Engineer: The target is a LysR family transcriptional regulator from Aeromonas, possibly just one domain of it: MNIARLKNFTEIVKNNFNISATAEKLYTSQPTLSKQMKMLEEELGQALFTRKGKNLAGLTPMGEQVMELARGVVAQVEQIGQLSLGDQLATSGVLRIATTHTMARYKLCRRSLPNSPAATPR

The starting nanobody, numbered sequentially along the chain, is: QVQLQESGGGLVQAGGSLRLSCAASGNIDIIFLMGWYRQAPGKERELVAGIRIGGRTKYADSVKGRFTISRDNAKNTVYLQMNSLKPEDTAVYYCAVSLYLPSFYDYGSLYWGQGTQVTVSS

This is the structural model for those sequences.
Amino acid sequence: MNIARLKNFTEIVKNNFNISATAEKLYTSQPTLSKQMKMLEEELGQALFTRKGKNLAGLTPMGEQVMELARGVVAQVEQIGQLSLGDQLATSGVLRIATTHTMARYKLCRRSLPNSPAATPR
Amino acid sequence: QVQLQESGGGLVQAGGSLRLSCAASGNIDIIFLMGWYRQAPGKERELVAGIRIGGRTKYADSVKGRFTISRDNAKNTVYLQMNSLKPEDTAVYYCAVSLYLPSFYDYGSLYWGQGTQVTVSS
């Protein structure tokens, strides 16, 4: 599981499923970002996006659950980066170099995110 | 922590159209549910239309085919296009959002707007 791909997944959702616009925001190419999302879906063994032709149209039910958990993962990664870079960086949503070094390999845990399962048990 | 601003209500003749907008602001990361609810005098507040972050929608039976909900995740804004309006659509319309994945019917977990009056004359 790649933390950078989870972050990129959340950015696509925040930007109305527009891969081209999201790629520009992330300083990468649309083909690179699209490949990263395909790899994420393959690793999870399920589709996260609904599609209309080649364009993303929304999220599957699995994609919605992953989005809630991925938000928590990204927030925790940013919090760790804040500890190493100082607390005035707390408002940044962008992964920092220190965060990338530290967090690139850590395994995402479905139950380690304190803010998602407690808020939506219904 | 979340402020909701509705707009687009007013007086319209039966058969007419209105478009409601609701912009969310404040300390917001991600809005998972957005919806429009309405309350006529002497009646309970009811869901009119809802939309999840992934684009999946739900409509009350009384408005299907006439109303269309949409959202812009980049602007944290939800819209309700109301066509073929009937006098029975007269109500105060409320925008509501959730920062989590609860039911559209868990009213206590929603953040609510102040409401906008829609009046449909015959």
């Amino acid at each position: 599981m790649n933390i950078a791909r989870l972050k990129n997944f959340t950015e696509i959702v925040k930007n109305n499923f527009n891969i081209s616009a999201t790629a520009e925001k992330l300083y990468t190419s649309q083909p690179t970002l699209s490949k990263q999302m395909k790899m994420l879906e393959e690793e999870l063994g399920q589709a996260l996006f609904t599609r209309k032709g080649k364009n993303l149209a929304g999220l599957t039910p699995m994609g919605e659950q992953v989005m809630e958990l991925a938000r928590g993962v990204v927030a925790q990664v940013e919090q760790i980066g804040q500890l190493s870079l100082g607390d005035q960086l707390a408002t940044s949503g962008v992964l920092r170099i220190a965060t990338t070094h530290t967090m690139a390999r850590y395994k995402l845990c479905r139950r380690s995110l304190p803010n998602s399962p407690a808020a939506t048990p219904r | 922590q979340v402020q909701l601003q509705e707009s687009g209500g007013g007086l319209v003749q039966a058969g007419g159209s209105l478009r409601l907008s609701c912009a969310a602001s404040g300390n917001i990361d991600i809005i998972f549910l957005m919806g429009w609810y309405r309350q006529a005098p002497g009646k309970e507040r009811e869901l009119v239309a809802g939309i999840r972050i992934g684009g999946r929608t739900k409509y009350a039976d009384s408005v299907k085919g006439r109303f269309t909900i949409s959202r812009d995740n980049a602007k944290n804004t939800v819209y309700l296009q109301m066509n073929s309006l009937k006098p029975e659509d007269t109500a105060v319309y409320y925008c509501a959002v959730s920062l989590y994945l609860p039911s559209f019917y868990d009213y206590g977990s929603l953040y609510w707007g102040q409401g906008t009056q829609v009046t449909v004359s015959s």

Analyst: All structures and binding changes here come from computational prediction, with nothing measured at the bench.

Engineer: The first round is Tyr100Thr, in the nanobody's CDR3. What happens?

Analyst: It is predicted to improve binding and becomes the baseline. Tyr100 rests against the target's Ala119, whereas the smaller threonine only grazes the target's Glu68. Elsewhere, the binder's Asp29 gains a salt bridge to the target's Arg71. The ring seems dispensable, and removing it may let the loops settle more favorably.

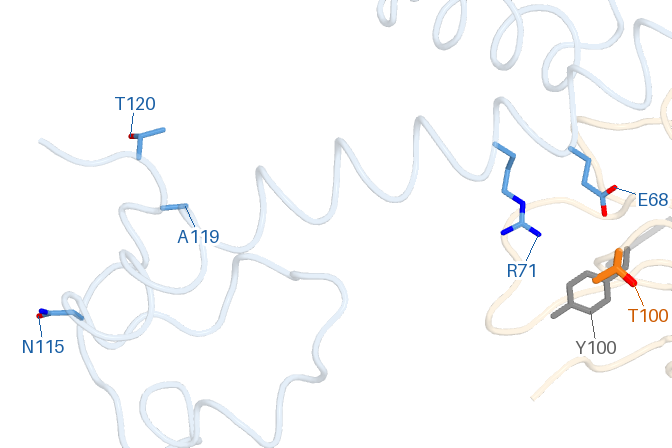
Tyr100Thr near the target's Glu68, Arg71 and Ala119, with the old side chain gray, the new one orange and target residues blue. Dashes in these pictures mark polar contacts in a single prediction; only those that persist from model to model count as bonds in the text.

Engineer: What about Leu101Ser, next door?

Analyst: That underperforms badly in silico, so leucine stays. Leu101 lies against the target's helical Glu68 and hydrogen-bonds to it through the backbone. With serine, the complex has no reliable predicted arrangement. Serine could in principle make the same backbone bond, which suggests that leucine's nonpolar bulk holds the loop in place.

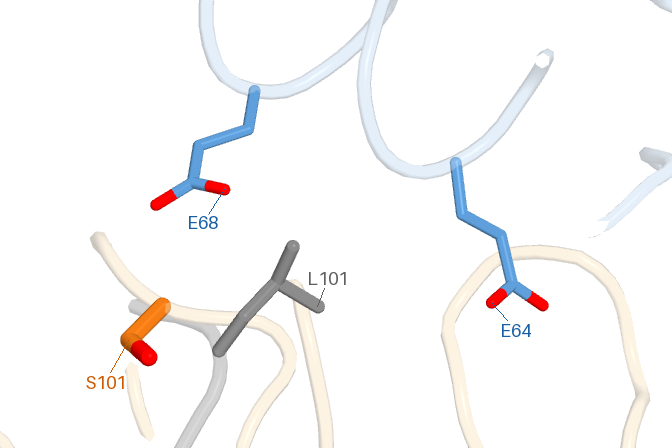
Leu101Ser beside the target's Glu64 and Glu68.

Engineer: How does Met34Glu in CDR1 fare?

Analyst: It is predicted to be very harmful and is dropped. Met34 has no consistent contact with the target, yet the variant cannot be placed with confidence. Contacts don't explain this. The position usually faces a nanobody's core, where a buried charge could disturb the support for the loops.

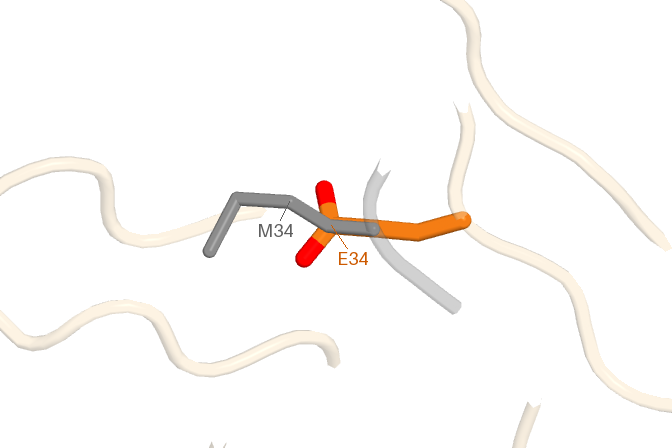
Met34Glu, with no target residue near enough to draw.

Engineer: And Arg52Gln, in CDR2?

Analyst: This variant is expected to be a weaker binder, so the baseline stands. Arg52 leans on the target's Glu64 and forms a salt bridge with it. Glutamine still touches Glu64, but the bridge is gone and the nanobody shifts on the target. A neutral side chain probably suits this acidic spot less well.

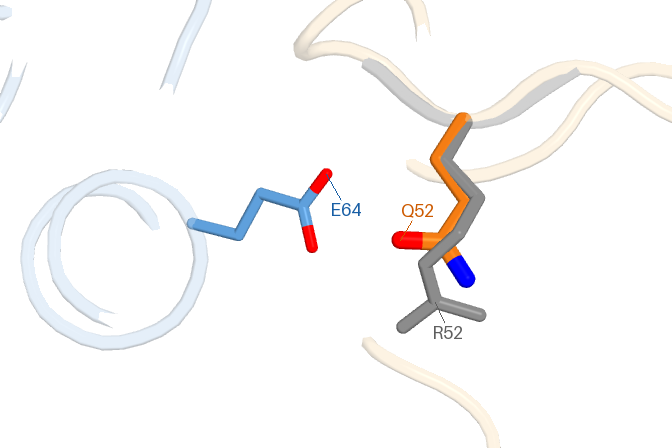
Arg52Gln at the target's Glu64, with the old binder overlaid on the new pose.

Engineer: What does Arg56Pro do in the same loop?

Analyst: It is predicted to impair binding severely and is not kept. Arg56 contacts the target's Pro61 and pairs with Glu64, while the proline variant yields no trustworthy complex. Proline removes the charge, but it also restricts the backbone and lacks an amide hydrogen. This round alone cannot separate those effects.

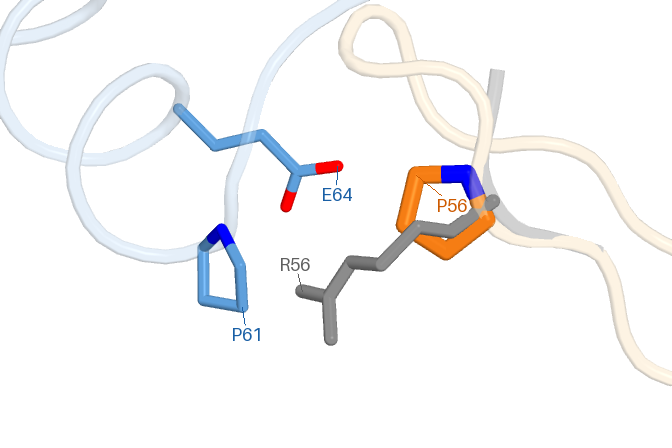
Arg56Pro near the target's Pro61 and Glu64, with the variant overlaid on the earlier design's pose.

Engineer: What comes of Ile30Phe, in CDR1?

Analyst: It outperforms the baseline by a wide margin in silico and is carried forward with Thr100. Ile30 sits against the target's Lys14, Met67 and Arg71. Phenylalanine keeps those contacts and also reaches Thr10. The ring probably fills the space between two target helices more fully, and its nonpolar face suits methionine and the long carbon stems of lysine and arginine.

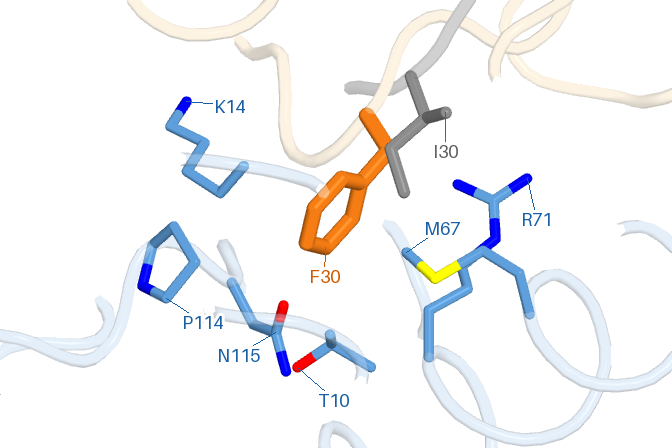
Ile30Phe among the target's Thr10, Lys14, Met67 and Arg71.

Engineer: How about Pro102Ser, in CDR3?

Analyst: This one is predicted to be helpful and joins the baseline. Neither proline nor serine makes a lasting target contact here, but the neighboring binder residue Leu101 now also touches the target's Gln65. The benefit looks indirect: a less constrained backbone may let the leucine lie more snugly along the helix.

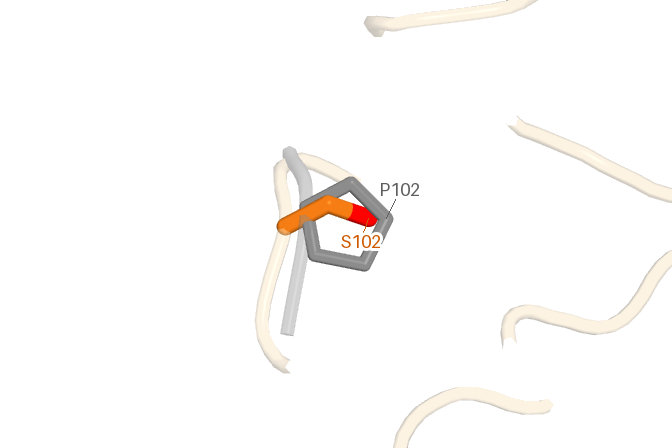
Pro102Ser, with no target residue within drawing range.

Engineer: What is the result for Ile53Val, in CDR2?

Analyst: It is inferior by the score, so isoleucine remains. Ile53 nestles against the target's Val13 and Met67, while valine meets Leu59 and Glu64 instead. The binder's Phe30 also loses Thr10, and its Leu99 loses a backbone hydrogen bond to the target's Arg71. Being a carbon shorter, valine may fail to seat in that hydrophobic patch, with effects across the interface.

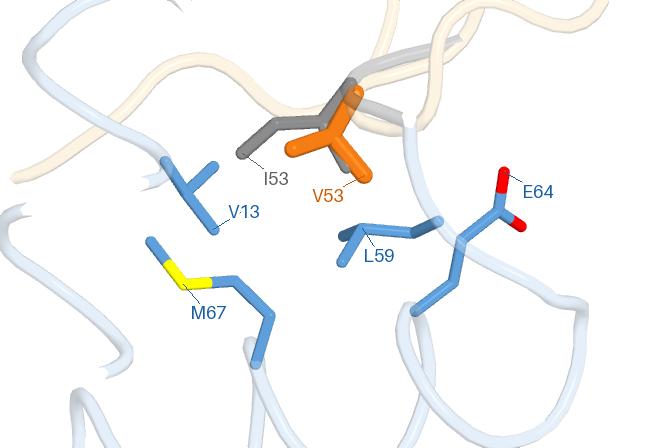
Ile53Val among the target's Val13, Leu59, Glu64 and Met67.

Engineer: And Ile53Leu?

Analyst: Leucine is expected to make a much weaker binder and is discarded. It touches Val13 and Met67 just as isoleucine does, but the binder's Arg52 loses its salt bridge to Glu64. That alone may not account for so large a drop. Since the two side chains are isomers, I infer that shape matters, with isoleucine's branch near the backbone fitting better.

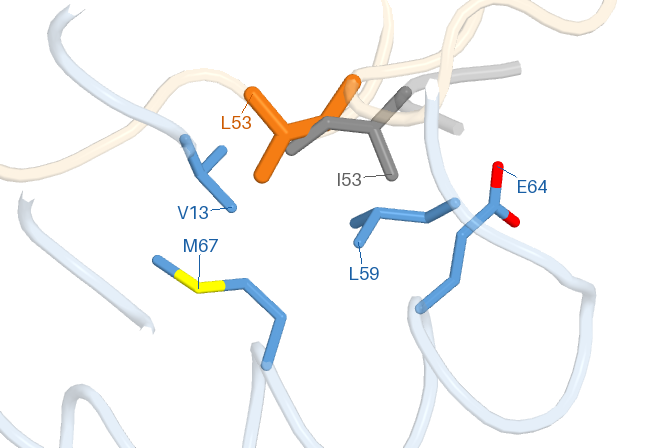
Ile53Leu with the target's Val13, Leu59, Glu64 and Met67.

Engineer: Where does Gly54Leu land?

Analyst: Far below the baseline by the score, so glycine stays. The backbone of Gly54 hydrogen-bonds to the backbone of Leu59, in a target strand. With leucine, no dependable binding arrangement emerges. Such a close approach probably leaves little room for a bulky side chain, and the turn may also need backbone angles that glycine adopts most easily.

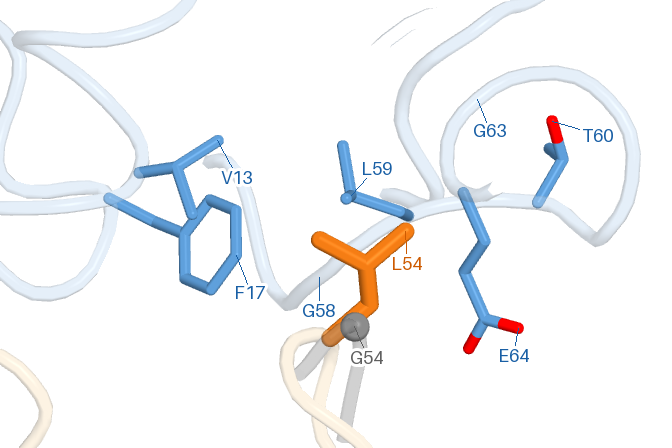
Gly54Leu near the target's Val13, Phe17, Gly58 and Leu59, with the variant overlaid on the earlier design's pose.

Engineer: What does Ile53Lys give?

Analyst: It is predicted to be highly harmful, and the baseline is unchanged. Isoleucine's contacts with Val13 and Met67 give way to a complex too uncertain to interpret. Lysine departs from the shape this site seems to favor and brings a charge to a nonpolar patch, where shedding water would be costly.

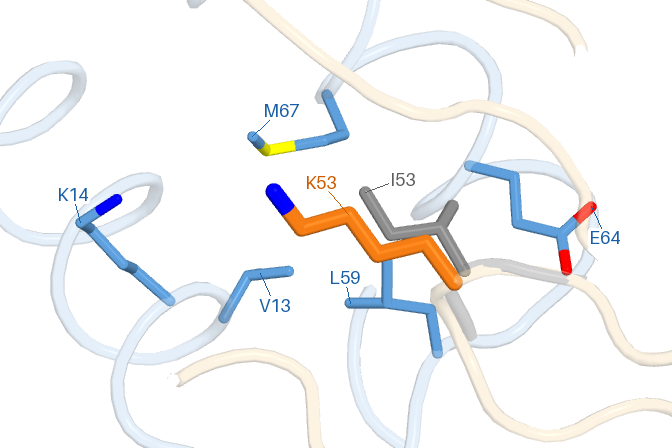
Ile53Lys near the target's Val13, Glu64 and Met67, with the variant overlaid on the earlier design's pose.

Engineer: How does Phe32Gln in CDR1 compare?

Analyst: It underperforms heavily in silico and is set aside. Phe32 spreads across the target's Met67, Glu68 and Arg71. Glutamine contacts only Glu68, though it does hydrogen-bond to it. The binder also loses the salt bridges from Asp29 to Arg71 and from Arg52 to Glu64, plus Leu99's backbone bond to Arg71. The broad ring seems to brace the surrounding interface in a way that a new polar bond cannot.

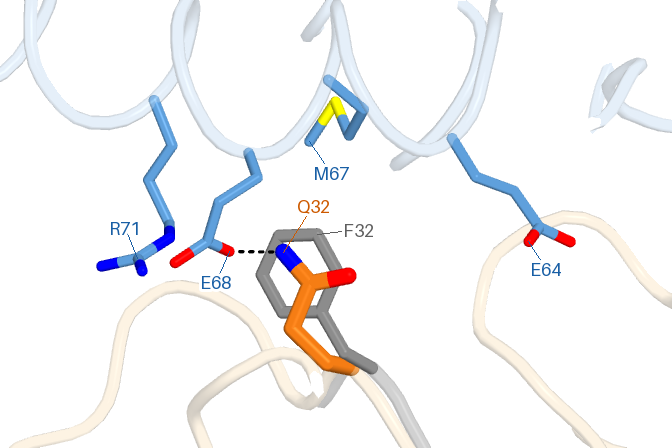
Phe32Gln against the target's Glu64, Met67, Glu68 and Arg71.

Engineer: What about Arg56Asp, which reverses a charge in CDR2?

Analyst: It is predicted to be harmless but brings no clear gain, so the baseline keeps arginine. The salt bridge to Glu64 disappears and aspartate has no persistent target contact, while the binder's Gly54 gains a backbone hydrogen bond to Glu64, perhaps compensating. The charge therefore looks optional, and proline's effect here more likely comes from its backbone constraints.

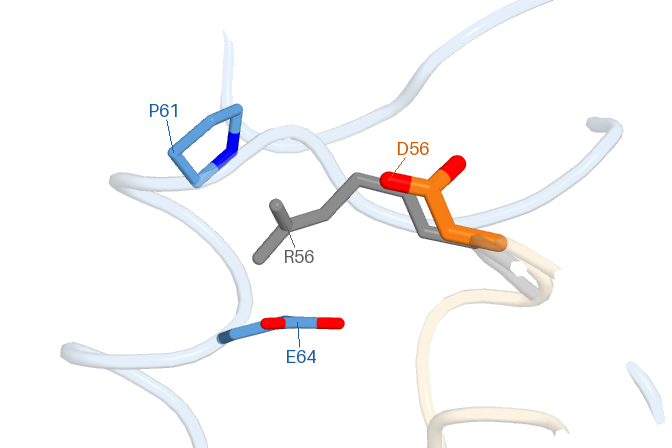
Arg56Asp near the target's Pro61 and Glu64.

Engineer: What happens with Ile53Phe?

Analyst: That is predicted to impair binding sharply and is not adopted. The ring keeps Met67 but trades Val13 for Leu59 and Glu64. The binder's Phe30 loses Thr10, its Phe32 loses Met67, and its Leu99 no longer bonds to Arg71. Phenylalanine probably crowds the site and displaces its neighbors. Together with valine, leucine and lysine, it points to a close fit around isoleucine.

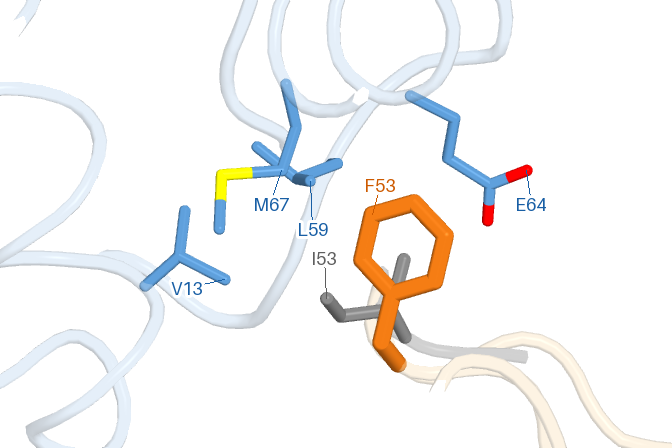
Ile53Phe among the target's Val13, Leu59, Glu64 and Met67.

Engineer: And Phe30His, exchanging one ring for another in CDR1?

Analyst: The variant is expected to be a far weaker binder, so Phe30 is retained. Histidine still meets Lys14, Met67 and Arg71 but falls short of Thr10. Arg71 also loses its salt bridge with the binder's Asp29 and its hydrogen bond with Leu99. Both isoleucine and the smaller, more polar histidine miss Thr10, suggesting that this site favors a large hydrophobic ring.

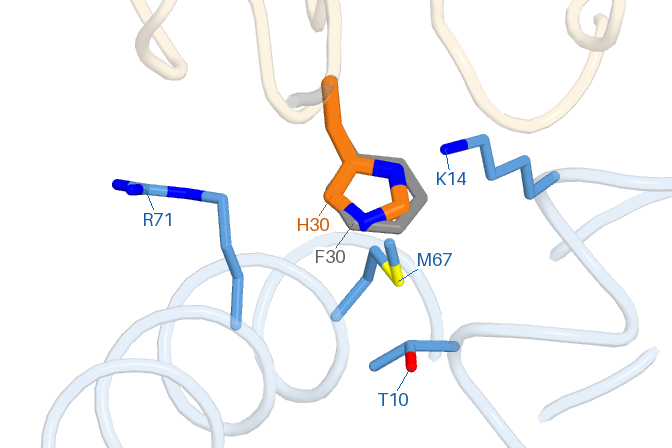
Phe30His among the target's Thr10, Lys14, Met67 and Arg71.

Engineer: How does Arg56Ser turn out?

Analyst: It is about level by the score, and arginine stays. Serine only brushes Glu64, where arginine forms a salt bridge, and Gly54 again picks up a backbone hydrogen bond to that glutamate. This echoes aspartate and supports the view that the position accepts quite different polar side chains, provided the loop keeps its shape.

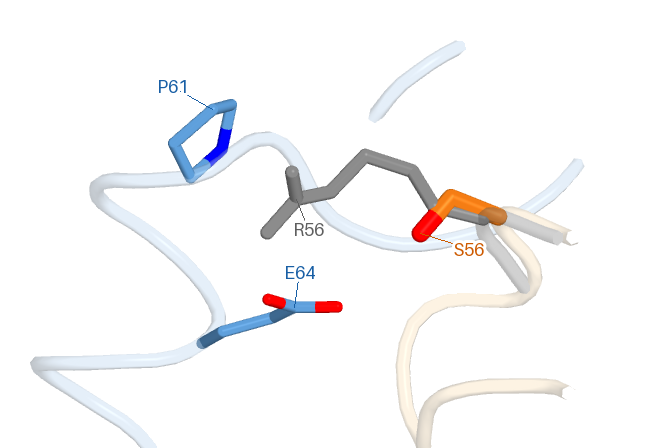
Arg56Ser near the target's Pro61 and Glu64.

Engineer: What is the effect of Ser109Asn, in CDR3?

Analyst: It is predicted to be neutral and is not carried forward. Neither residue engages the target consistently. Exchanging small polar side chains away from the interface plausibly leaves the binding surface as it is.

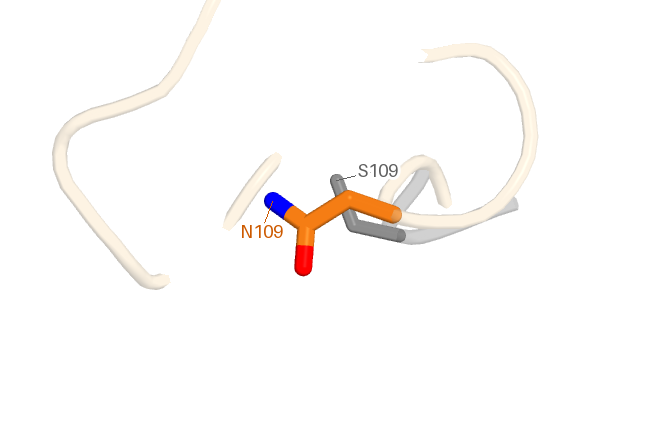
Ser109Asn, with no target residue close enough to show.

Engineer: And Arg52Lys, in CDR2?

Analyst: It performs about the same in silico, so the baseline holds. Lysine stays against the target's Glu64, though without arginine's salt bridge. Glutamine also lacks that bridge and does worse, so the bridge itself may matter less than having a long, positive side chain near the glutamate.

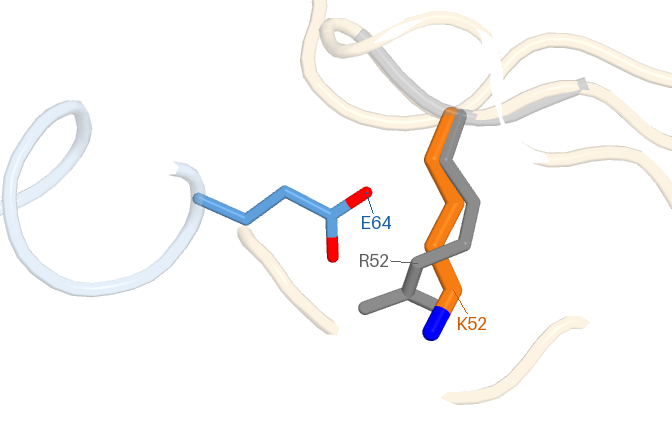
Arg52Lys beside the target's Glu64.

Engineer: Which design comes out best overall?

Analyst: The one carrying Ile30Phe/Tyr100Thr/Pro102Ser. It is expected to be a much stronger binder than the starting nanobody, and its interface is predicted with confidence. Its sequence is: QVQLQESGGGLVQAGGSLRLSCAASGNIDFIFLMGWYRQAPGKERELVAGIRIGGRTKYADSVKGRFTISRDNAKNTVYLQMNSLKPEDTAVYYCAVSLTLSSFYDYGSLYWGQGTQVTVSS

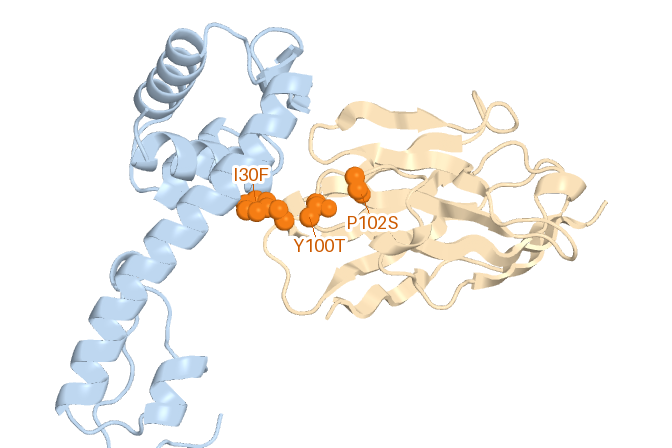
The whole final complex, with the target pale blue, the binder pale orange and the side chains changed by Ile30Phe/Tyr100Thr/Pro102Ser as orange spheres.

Engineer: What does this target want from a binder?

Analyst: The predictions favor closely fitted hydrophobic side chains around the target's Met67. On the binder, that means phenylalanine at 30 reaching Thr10, phenylalanine at 32 spanning Met67, Glu68 and Arg71, and isoleucine at 53 against Val13 and Met67. Leu101 extends the contact along Glu64, Gln65 and Glu68, and does better with threonine at 100 and serine at 102 than with tyrosine and proline.

Around that core, they favor glycine at 54 for the backbone bond to the target's Leu59, and arginine or lysine at 52 facing Glu64. The binder's Asp29 and Leu99 hold the target's Arg71, and its framework residues Asp72, Asn73 and Ala74 hydrogen-bond to the target's Val13, Lys14 and Asn16 as a group, though none of those binder positions is varied here. Positions 56 and 109 tolerate the polar replacements tried.

The predictions argue against smaller, polar residues at 30, 32 or 101, even conservative changes at 53, bulk at 54, glutamine at 52, proline at 56, and an acidic residue in place of the probably buried Met34.